A tryptophan sits on a loop of the bacterial Immunity protein 32, near strands that carry two histidines, a methionine and an arginine. This patch was the site for a designed nanobody, which was altered one mutant at a time. All the structures and binding effects described here were predicted by computation, and none was measured in a laboratory.

The target sequence: MILTVELEKAEHPGVALCFDREGLDLLIAKLETLRNRPDHMHLMTPSWAGDALNEEKEGGERYEIVKSLRLVRVP

The starting nanobody: QLQLVESGGGLVQAGGSLRLSCTASGSVYLQGWFRQGPGKEREFVAYIDVAFGDTYYADSVKGRFTISRDNAKNTLYLQMNSLKSEDTAVYYCAALKSPVSTSAVWGKGTRVTVSS

Predicted structure:
């Protein structure tokens, strides 16, 4: 399963959300919990005891793993 | 450069309590506690989301430890109750500076020893 948040090291840095089919399904399931509970959640890497984000990057040398993703469902 | 300074470690009897503090020198996004016991890998203890106040705990400390933060003092706390010998460790404060942090900032640690 692949689900990562990655920061591009560039003058104008970009953020990539990378997933395979299984990572996509996990992300959808997490988003669905916010449909029924309007609030926020954190997806964390294992180094912060998370079980959703991977610690290994998909991008090359220009990318670094971001440790967290905050999802916010606004009212 | 963000700095984290821990205090409050010491020697305490099993069943006792201790409160750790960690003052940050600048803004933080997430702040938490990790620990490393003798001969063990560093492990997660608890963290708090600074903006939302949400708290998260390792299963081994749930119900015994309470993480909290005084935002005016930029200080993180760990109240440790019902201490056990397996809680003996160096406790490290850690922080993510921003939502896009790729690495944590670490304090130097404070030693907690729980005697039986």
């Amino acid at each position: 399963m692949i689900l990562t948040v990655e920061l591009e090291k560039a003058e104008h840095p970009g953020v990539a959300l990378c997933f395979d089919r299984e990572g996509l399904d996990l992300l959808i399931a997490k988003l669905e919990t916010l449909r029924n509970r309007p609030d926020h959640m954190h997806l964390m890497t294992p180094s912060w005891a998370g079980d959703a984000l991977n610690e290994e990057k998909e991008g090359g040398e220009r990318y670094e793993i971001v440790k967290s993703l905050r999802l916010v469902r606004v009212p | 450069q963000l700095q984290l300074v821990e205090s409050g470690g010491g020697l305490v009897q099993a069943g006792g309590s201790l409160r750790l503090s960690c003052t940050a020198s600048g803004s933080v996004y997430l702040q938490g506690w990790f620990r490393q016991g003798p001969g063990k890998e560093r492990e997660f203890v608890a963290y708090i989301d600074v903006a939302f106040g949400d708290t998260y705990y390792a299963d081994s400390v749930k119900g015994r430890f309470t993480i909290s933060r005084d935002n005016a003092k930029n200080t993180l706390y760990l109240q440790m109750n019902s201490l056990k010998s397996e809680d003996t460790a160096v406790y490290y404060c850690a922080a993510l500076k921003s939502p896009v942090s790729t690495s944590a900032v670490w304090g130097k640690g404070t030693r907690v020893t729980v005697s039986s």

Residues are numbered sequentially along each chain, with no antibody numbering scheme. In the starting model the target's tryptophan, Trp48, lay against the nanobody's Phe34, Tyr47, Ala94 and Leu96. A script chose the substitutions, always in the nanobody, and made each mutant from the best version so far, called the working design.

The first mutant was Ala104Asp, at an alanine that only grazed the target's Trp48. Owing to this substitution, the predicted complex strengthened, and the mutant became the working design. The aspartate rested against Trp48, hydrogen-bonded to it and formed a salt bridge with the target's Lys67. A carboxylate probably suited the spot because it could serve both a hydrogen-bond donor and a positive charge, which a methyl group cannot do.

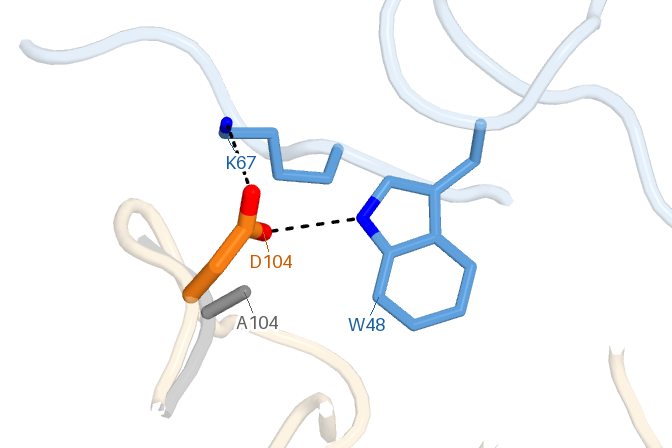
Ala104Asp beside the target's Trp48 and Lys67, with the old side chain in gray, the new one in orange and target residues in blue. Throughout, dashed lines are the polar contacts of just the one model drawn; some don't hold up in repeat predictions, and the text doesn't count them.

Ser101Tyr replaced a serine whose backbone was hydrogen-bonded to the backbone of the target's Lys67. The model suggested that it left affinity lower than before. The tyrosine found no lasting partner, and neighboring Thr102 lost the target's Leu7, although Tyr29 gained a hydrogen bond to the target's Ser68. The bulky ring may have shifted the loop out of line for backbone pairing.

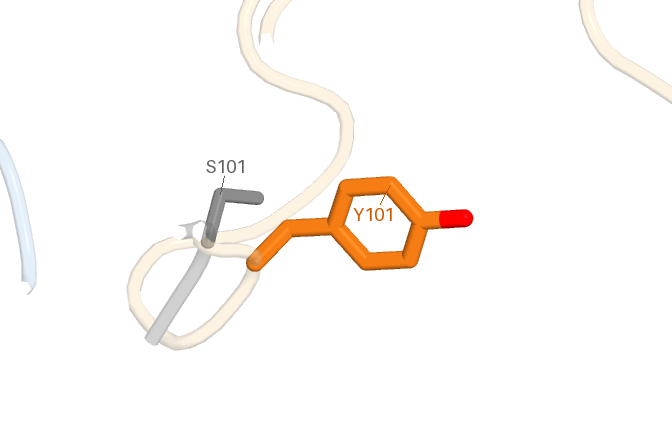
Ser101Tyr in close-up, with no target residue near enough to be drawn.

Asp49Asn removed the charge from a residue that touched and hydrogen-bonded to the target's His42 and formed a salt bridge with its Arg70. In silico, affinity declined relative to the working design. Asparagine kept the His42 contacts but lost the salt bridge. Some new packing appeared elsewhere, while Tyr29 left the target's Arg70, Phe52 left its His40, and the Ser101 backbone bond disappeared. With changes so widespread, the charge itself was not necessarily the cause.

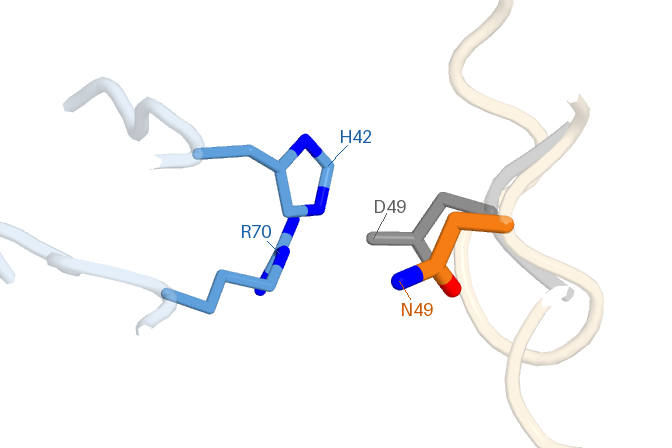
Asp49Asn with the target's His42 and Arg70.

Phe52Asp+Asp104Trp changed both the phenylalanine lying against the target's His40 and Arg70 and the aspartate that engaged its Trp48 and Lys67. The prediction was a large step back from the working design. The nanobody could no longer be placed reliably on the target, so there were no new contacts to interpret. Losing the Asp104 interactions plausibly contributed, but the two substitutions could not be separated.

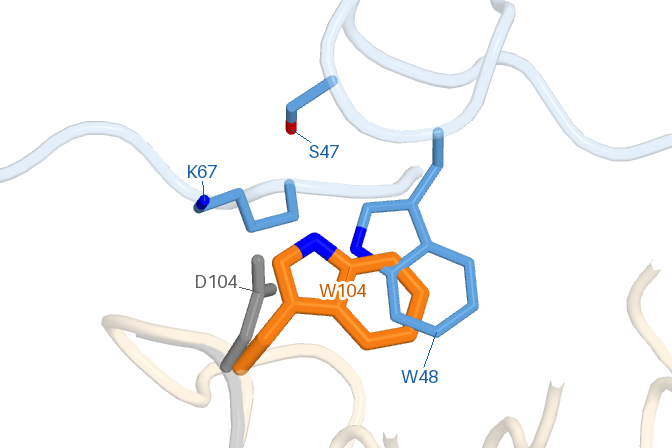
Asp104Trp, laid onto the earlier design's pose, with the target's Ser47, Trp48 and Lys67.

Val100Thr+Asp104Ala altered a valine that brushed the target's Leu7, Val15 and Val66, and returned the partner of its Trp48 and Lys67 to alanine. With this pair, the modelled complex weakened. Thr100 made only glancing contacts, and Ala104 offered neither hydrogen bond nor salt bridge. Since aspartate alone had already outperformed alanine, the reversal was the likelier cause.

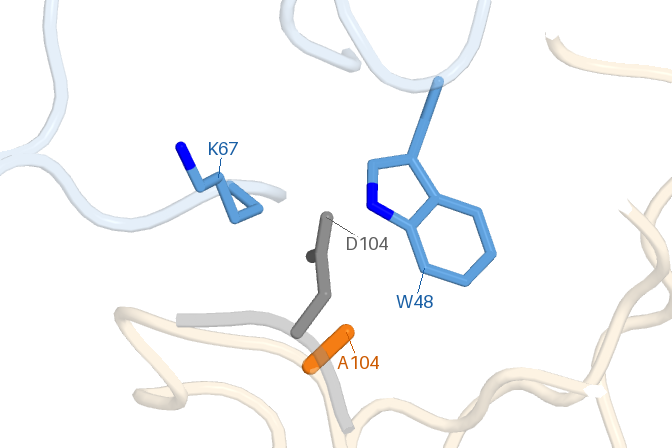
Asp104Ala with the target's Trp48 and Lys67.

Ser101Asp put a negative charge on the residue that paired with the backbone of the target's Lys67. According to the model, affinity ended up lower than before. The aspartate only skimmed the target's Val66 and Lys67, and the backbone bond was gone, though Asp104 gained packing against Lys67. The shape of the loop seemed to matter more here than having an acid near a lysine.

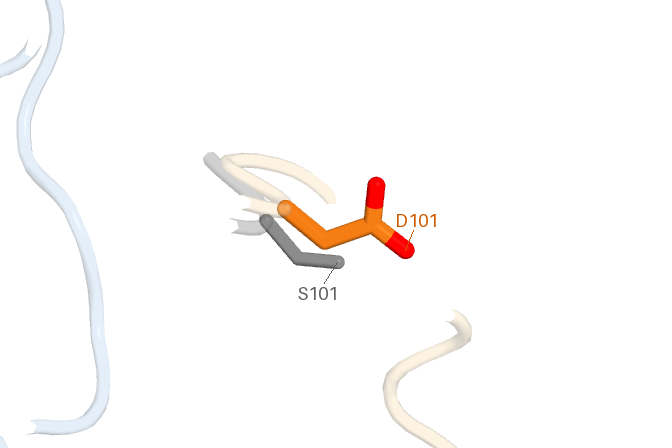
Ser101Asp in close-up, with no target residue within drawing range.

Leu30Tyr+Thr102Arg enlarged two residues: the leucine touched the target's Met44, while the threonine lay against its Leu7, Glu64, Ile65 and Val66 and hydrogen-bonded to Glu64. Computed affinity fell below that of the working design. Yet Tyr30 reached the target's His42, Met44 and Trp48, with a hydrogen bond to His42, and Arg102 formed a salt bridge with Glu64. The lost packing against Ile65 and Val66 may have outweighed these gains, but the contacts gave no clear explanation.

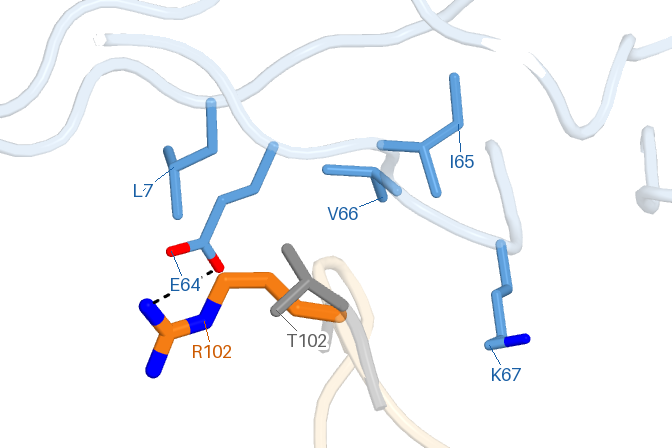
Thr102Arg among the target's Leu7, Glu64, Ile65, Val66 and Lys67.

Leu30Ile+Asp49Thr changed the leucine on the target's Met44 along with the aspartate that held its His42 and Arg70. The predicted result was a large improvement, and both substitutions joined Asp104 in the working design. Ile30 touched the target's Trp48 as well as Met44, while Thr49 lay against His42 without the hydrogen bond or the salt bridge. Nearby, Tyr56 picked up the target's Ala49, and Phe34 let go of its Ser47.

Isoleucine and threonine both branch close to the backbone, which limits their freedom and may have given a snugger fit. Threonine is also less costly to remove from water than a charged aspartate. Neither substitution was tried alone, so the credit belonged to the pair.

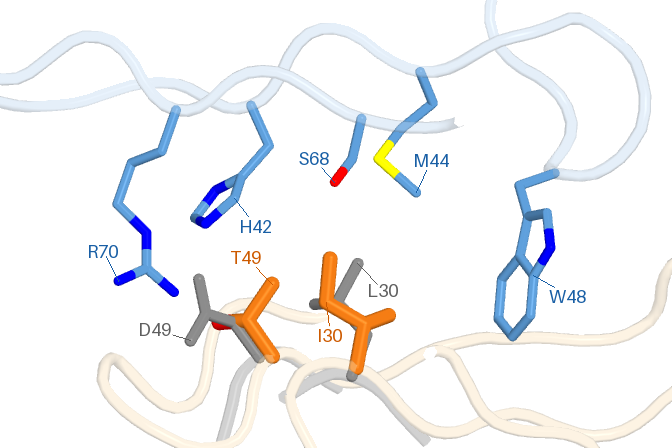
Leu30Ile+Asp49Thr with the target's His42, Met44, Trp48, Ser68 and Arg70.

Phe52Trp enlarged the ring that rested on the target's His40 and Arg70. Owing to this substitution, the predicted complex weakened. The tryptophan kept Arg70 but lost His40, and the nanobody's Tyr29 also came away from Arg70. The smaller ring apparently fitted this shared space better.

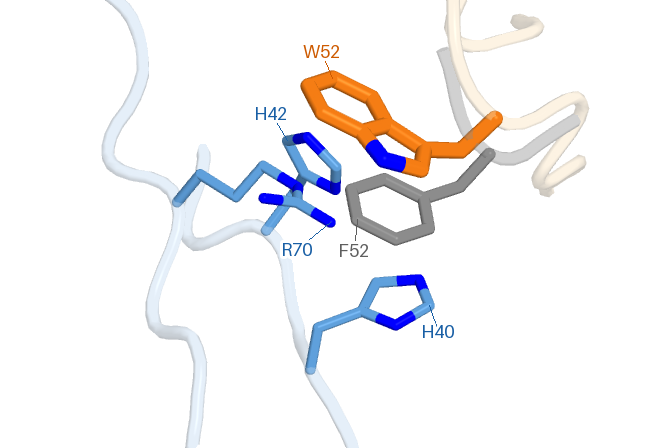
Phe52Trp with the target's His40, His42 and Arg70.

Tyr47Ile+Ala95Trp replaced a tyrosine packed against the target's Met44 and Trp48, and an alanine at the very edge of contact with Trp48. The model suggested far lower affinity than before. No trustworthy arrangement of the complex emerged. Removing an aromatic wall beside Trp48 could have been responsible, as could forcing a large ring into an alanine's place.

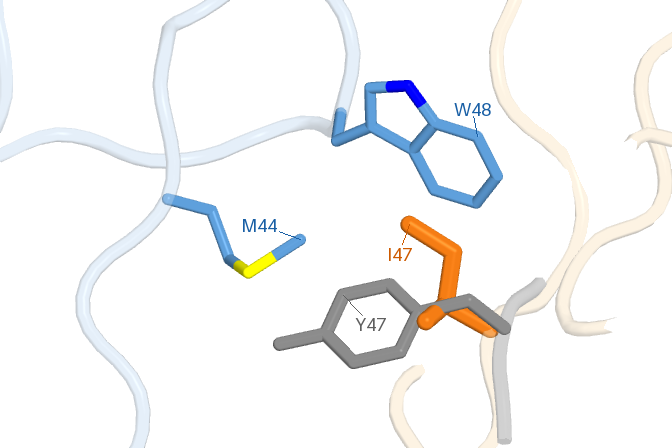
Tyr47Ile, laid onto the earlier design's pose, with the target's Met44 and Trp48.

Tyr29Arg+Tyr47Val exchanged two tyrosines, the first lying on the target's Arg70 and the second on its Met44 and Trp48. In silico, affinity dropped steeply relative to the working design. Again the nanobody's placement was uncertain. Arg29 may have been repelled by Arg70, and valine covers much less surface than tyrosine. Both mutants lacking Tyr47 fared badly, which suggested a role for that ring without isolating it.

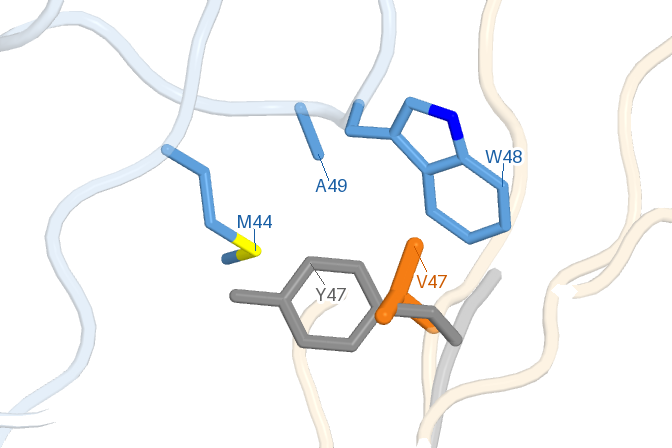
Tyr47Val with the target's Met44, Trp48 and Ala49.

Thr102Phe+Ser103Asp changed the threonine nestled among the target's Leu7, Glu64, Ile65 and Val66, plus a serine that just reached its Lys67. For predicted binding, this was a large regression. Phe102 retained only Leu7 and Glu64, Asp103 had no consistent contact, and the Ser101 backbone bond was lost. Either substitution could have pulled this stretch of loop away from the target.

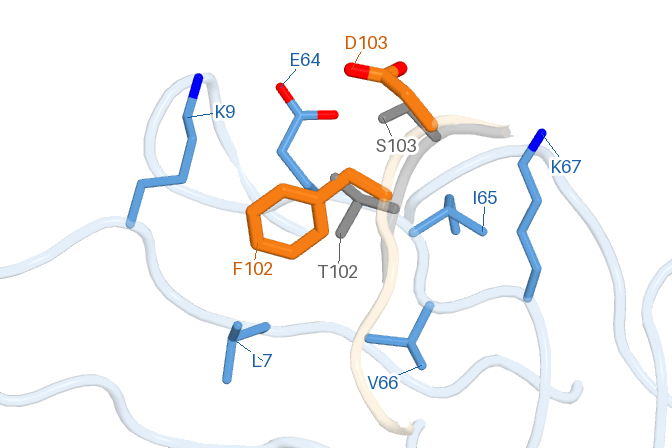
Thr102Phe+Ser103Asp with the target's Leu7, Lys9 and Glu64 through Lys67.

Ser101Arg brought a long, positive side chain to the position that paired with the backbone of the target's Lys67. As a result, the modelled complex weakened greatly. The arginine merely brushed the target's Leu7 and Glu64, the backbone bond broke, and Thr102 lost the target's Leu7, Glu64 and Ile65. A new contact between Pro99 and the target's Ser68 did not compensate. Aromatic, acidic and basic replacements had all lost the same bond, suggesting that serine's small size let the backbones meet.

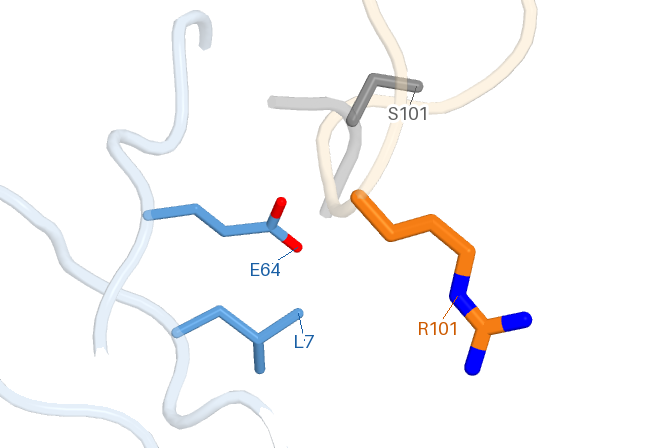
Ser101Arg with the target's Leu7 and Glu64.

Tyr56Phe took the hydroxyl off a ring that lay against the target's Ala49. The model put affinity about where it had been, and the working design kept its tyrosine. Phenylalanine made the same contact with Ala49. Tyr56 had hydrogen-bonded to the target's His42 in the starting design, but that bond was absent by this stage, which probably made the hydroxyl dispensable.

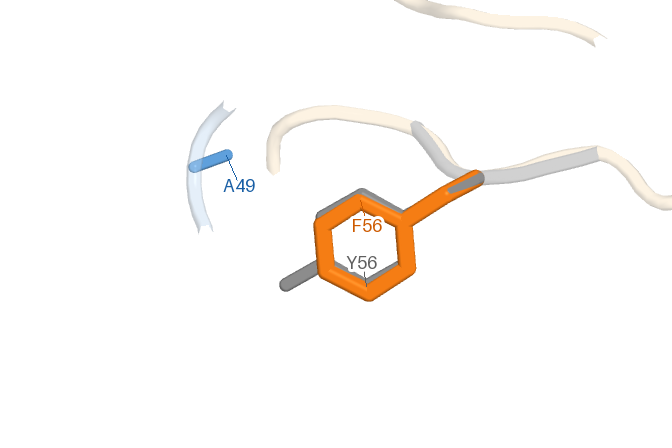
Tyr56Phe with the target's Ala49.

Tyr29Gly+Val100Tyr removed the ring on the target's Arg70 and enlarged a valine that by now sat against its Leu7. Computed affinity fell far below that of the working design. Gly29 made no persistent contact, and Tyr100 left Leu7 to graze the target's Val66 and Ser68, although Pro99 gained contacts with Ser68 and Arg70. Lost packing at either substituted position might explain the drop.

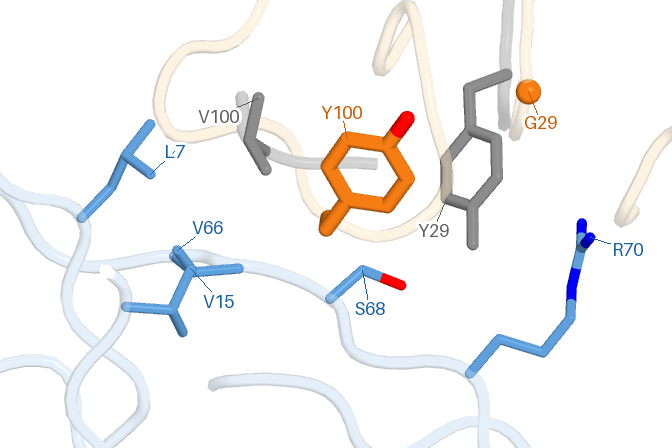
Tyr29Gly+Val100Tyr with the target's Leu7, Val15, Val66, Ser68 and Arg70.

Asp104Val swapped the aspartate bonded to the target's Trp48 and Lys67 for a nonpolar residue of similar size. The prediction was a step back from the working design. Valine still touched Trp48, and the nanobody's Phe44 now did too, but the hydrogen bond and salt bridge were gone. As with alanine, the likely lesson was that nonpolar contact could not stand in for the carboxylate.

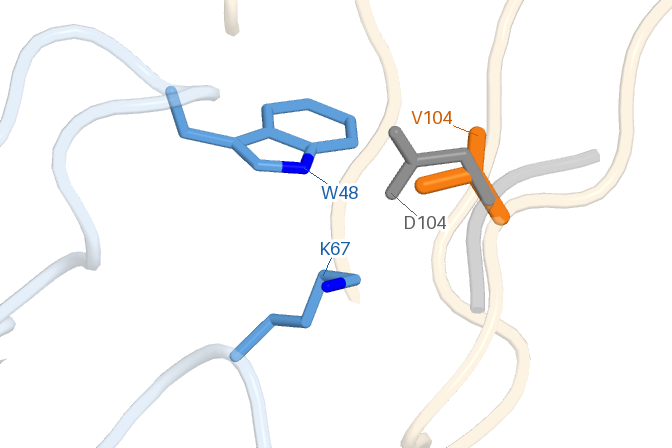
Asp104Val with the target's Trp48 and Lys67.

Ala94Trp put the largest side chain in place of an alanine that sat directly against the target's Trp48. Owing to this substitution, the predicted complex weakened sharply. The model could not settle on a way for the proteins to meet. Most likely the new ring filled the space that the target's own tryptophan needed.

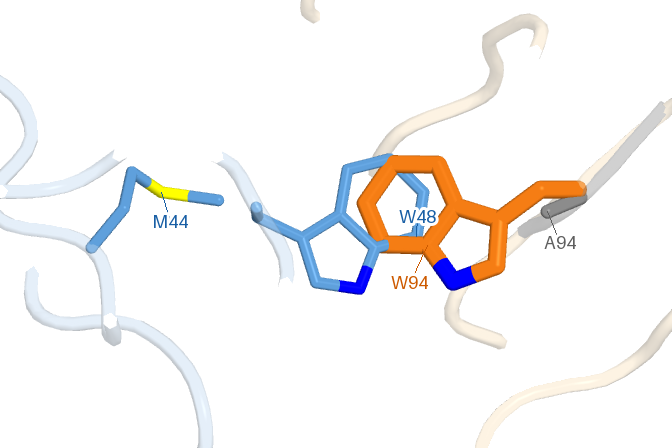
Ala94Trp, laid onto the earlier design's pose, with the target's Met44 and Trp48.

The best design overall was Leu30Ile+Asp49Thr+Ala104Asp. Its predicted binding was far better than that of the starting nanobody, and its interface was modelled with confidence.

The final sequence: QLQLVESGGGLVQAGGSLRLSCTASGSVYIQGWFRQGPGKEREFVAYITVAFGDTYYADSVKGRFTISRDNAKNTLYLQMNSLKSEDTAVYYCAALKSPVSTSDVWGKGTRVTVSS

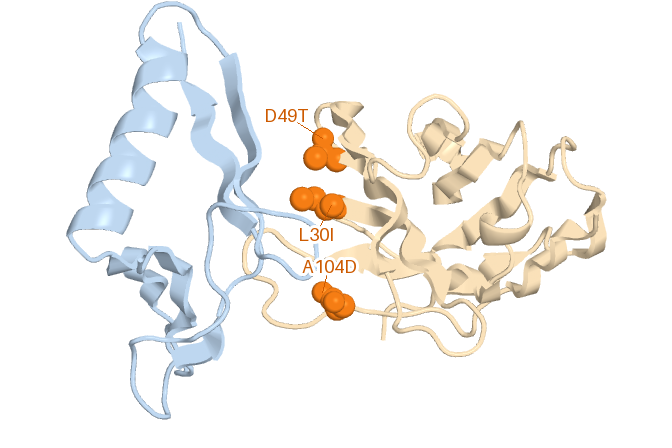
The whole final complex, with the target in pale blue, the nanobody in pale orange and the side chains that differ from the start as orange spheres.

Above all, the predictions favored a binder that made a well-lined pocket for the target's Trp48. The nanobody's Ile30, Phe34, Tyr47 and Leu96 supplied nonpolar and aromatic walls, and a small residue at position 94 appeared to leave the necessary room. Position 104 did best with an aspartate, which could hydrogen-bond to Trp48 while pairing with the target's Lys67.

Along the target's His40, His42, Met44 and Arg70, the favored combination was the compact, branched pair Ile30 and Thr49, with Tyr29 retained and phenylalanine preferred to tryptophan at position 52. The nanobody's Asp54 hydrogen-bonded to His40 but was never varied, and position 56 accepted either tyrosine or phenylalanine. Against the target's Leu7 and Glu64 through Lys67, the predictions favored keeping the modest side chains of Val100, Ser101 and Thr102, with the serine's backbone bonded to the target.

The changes to avoid, by these predictions, were bulk at binder position 94, larger or charged residues at 101, and loss of the acid at 104. Mutants that removed Tyr29 or Tyr47 or enlarged Thr102 were also disfavored, though each carried a second substitution.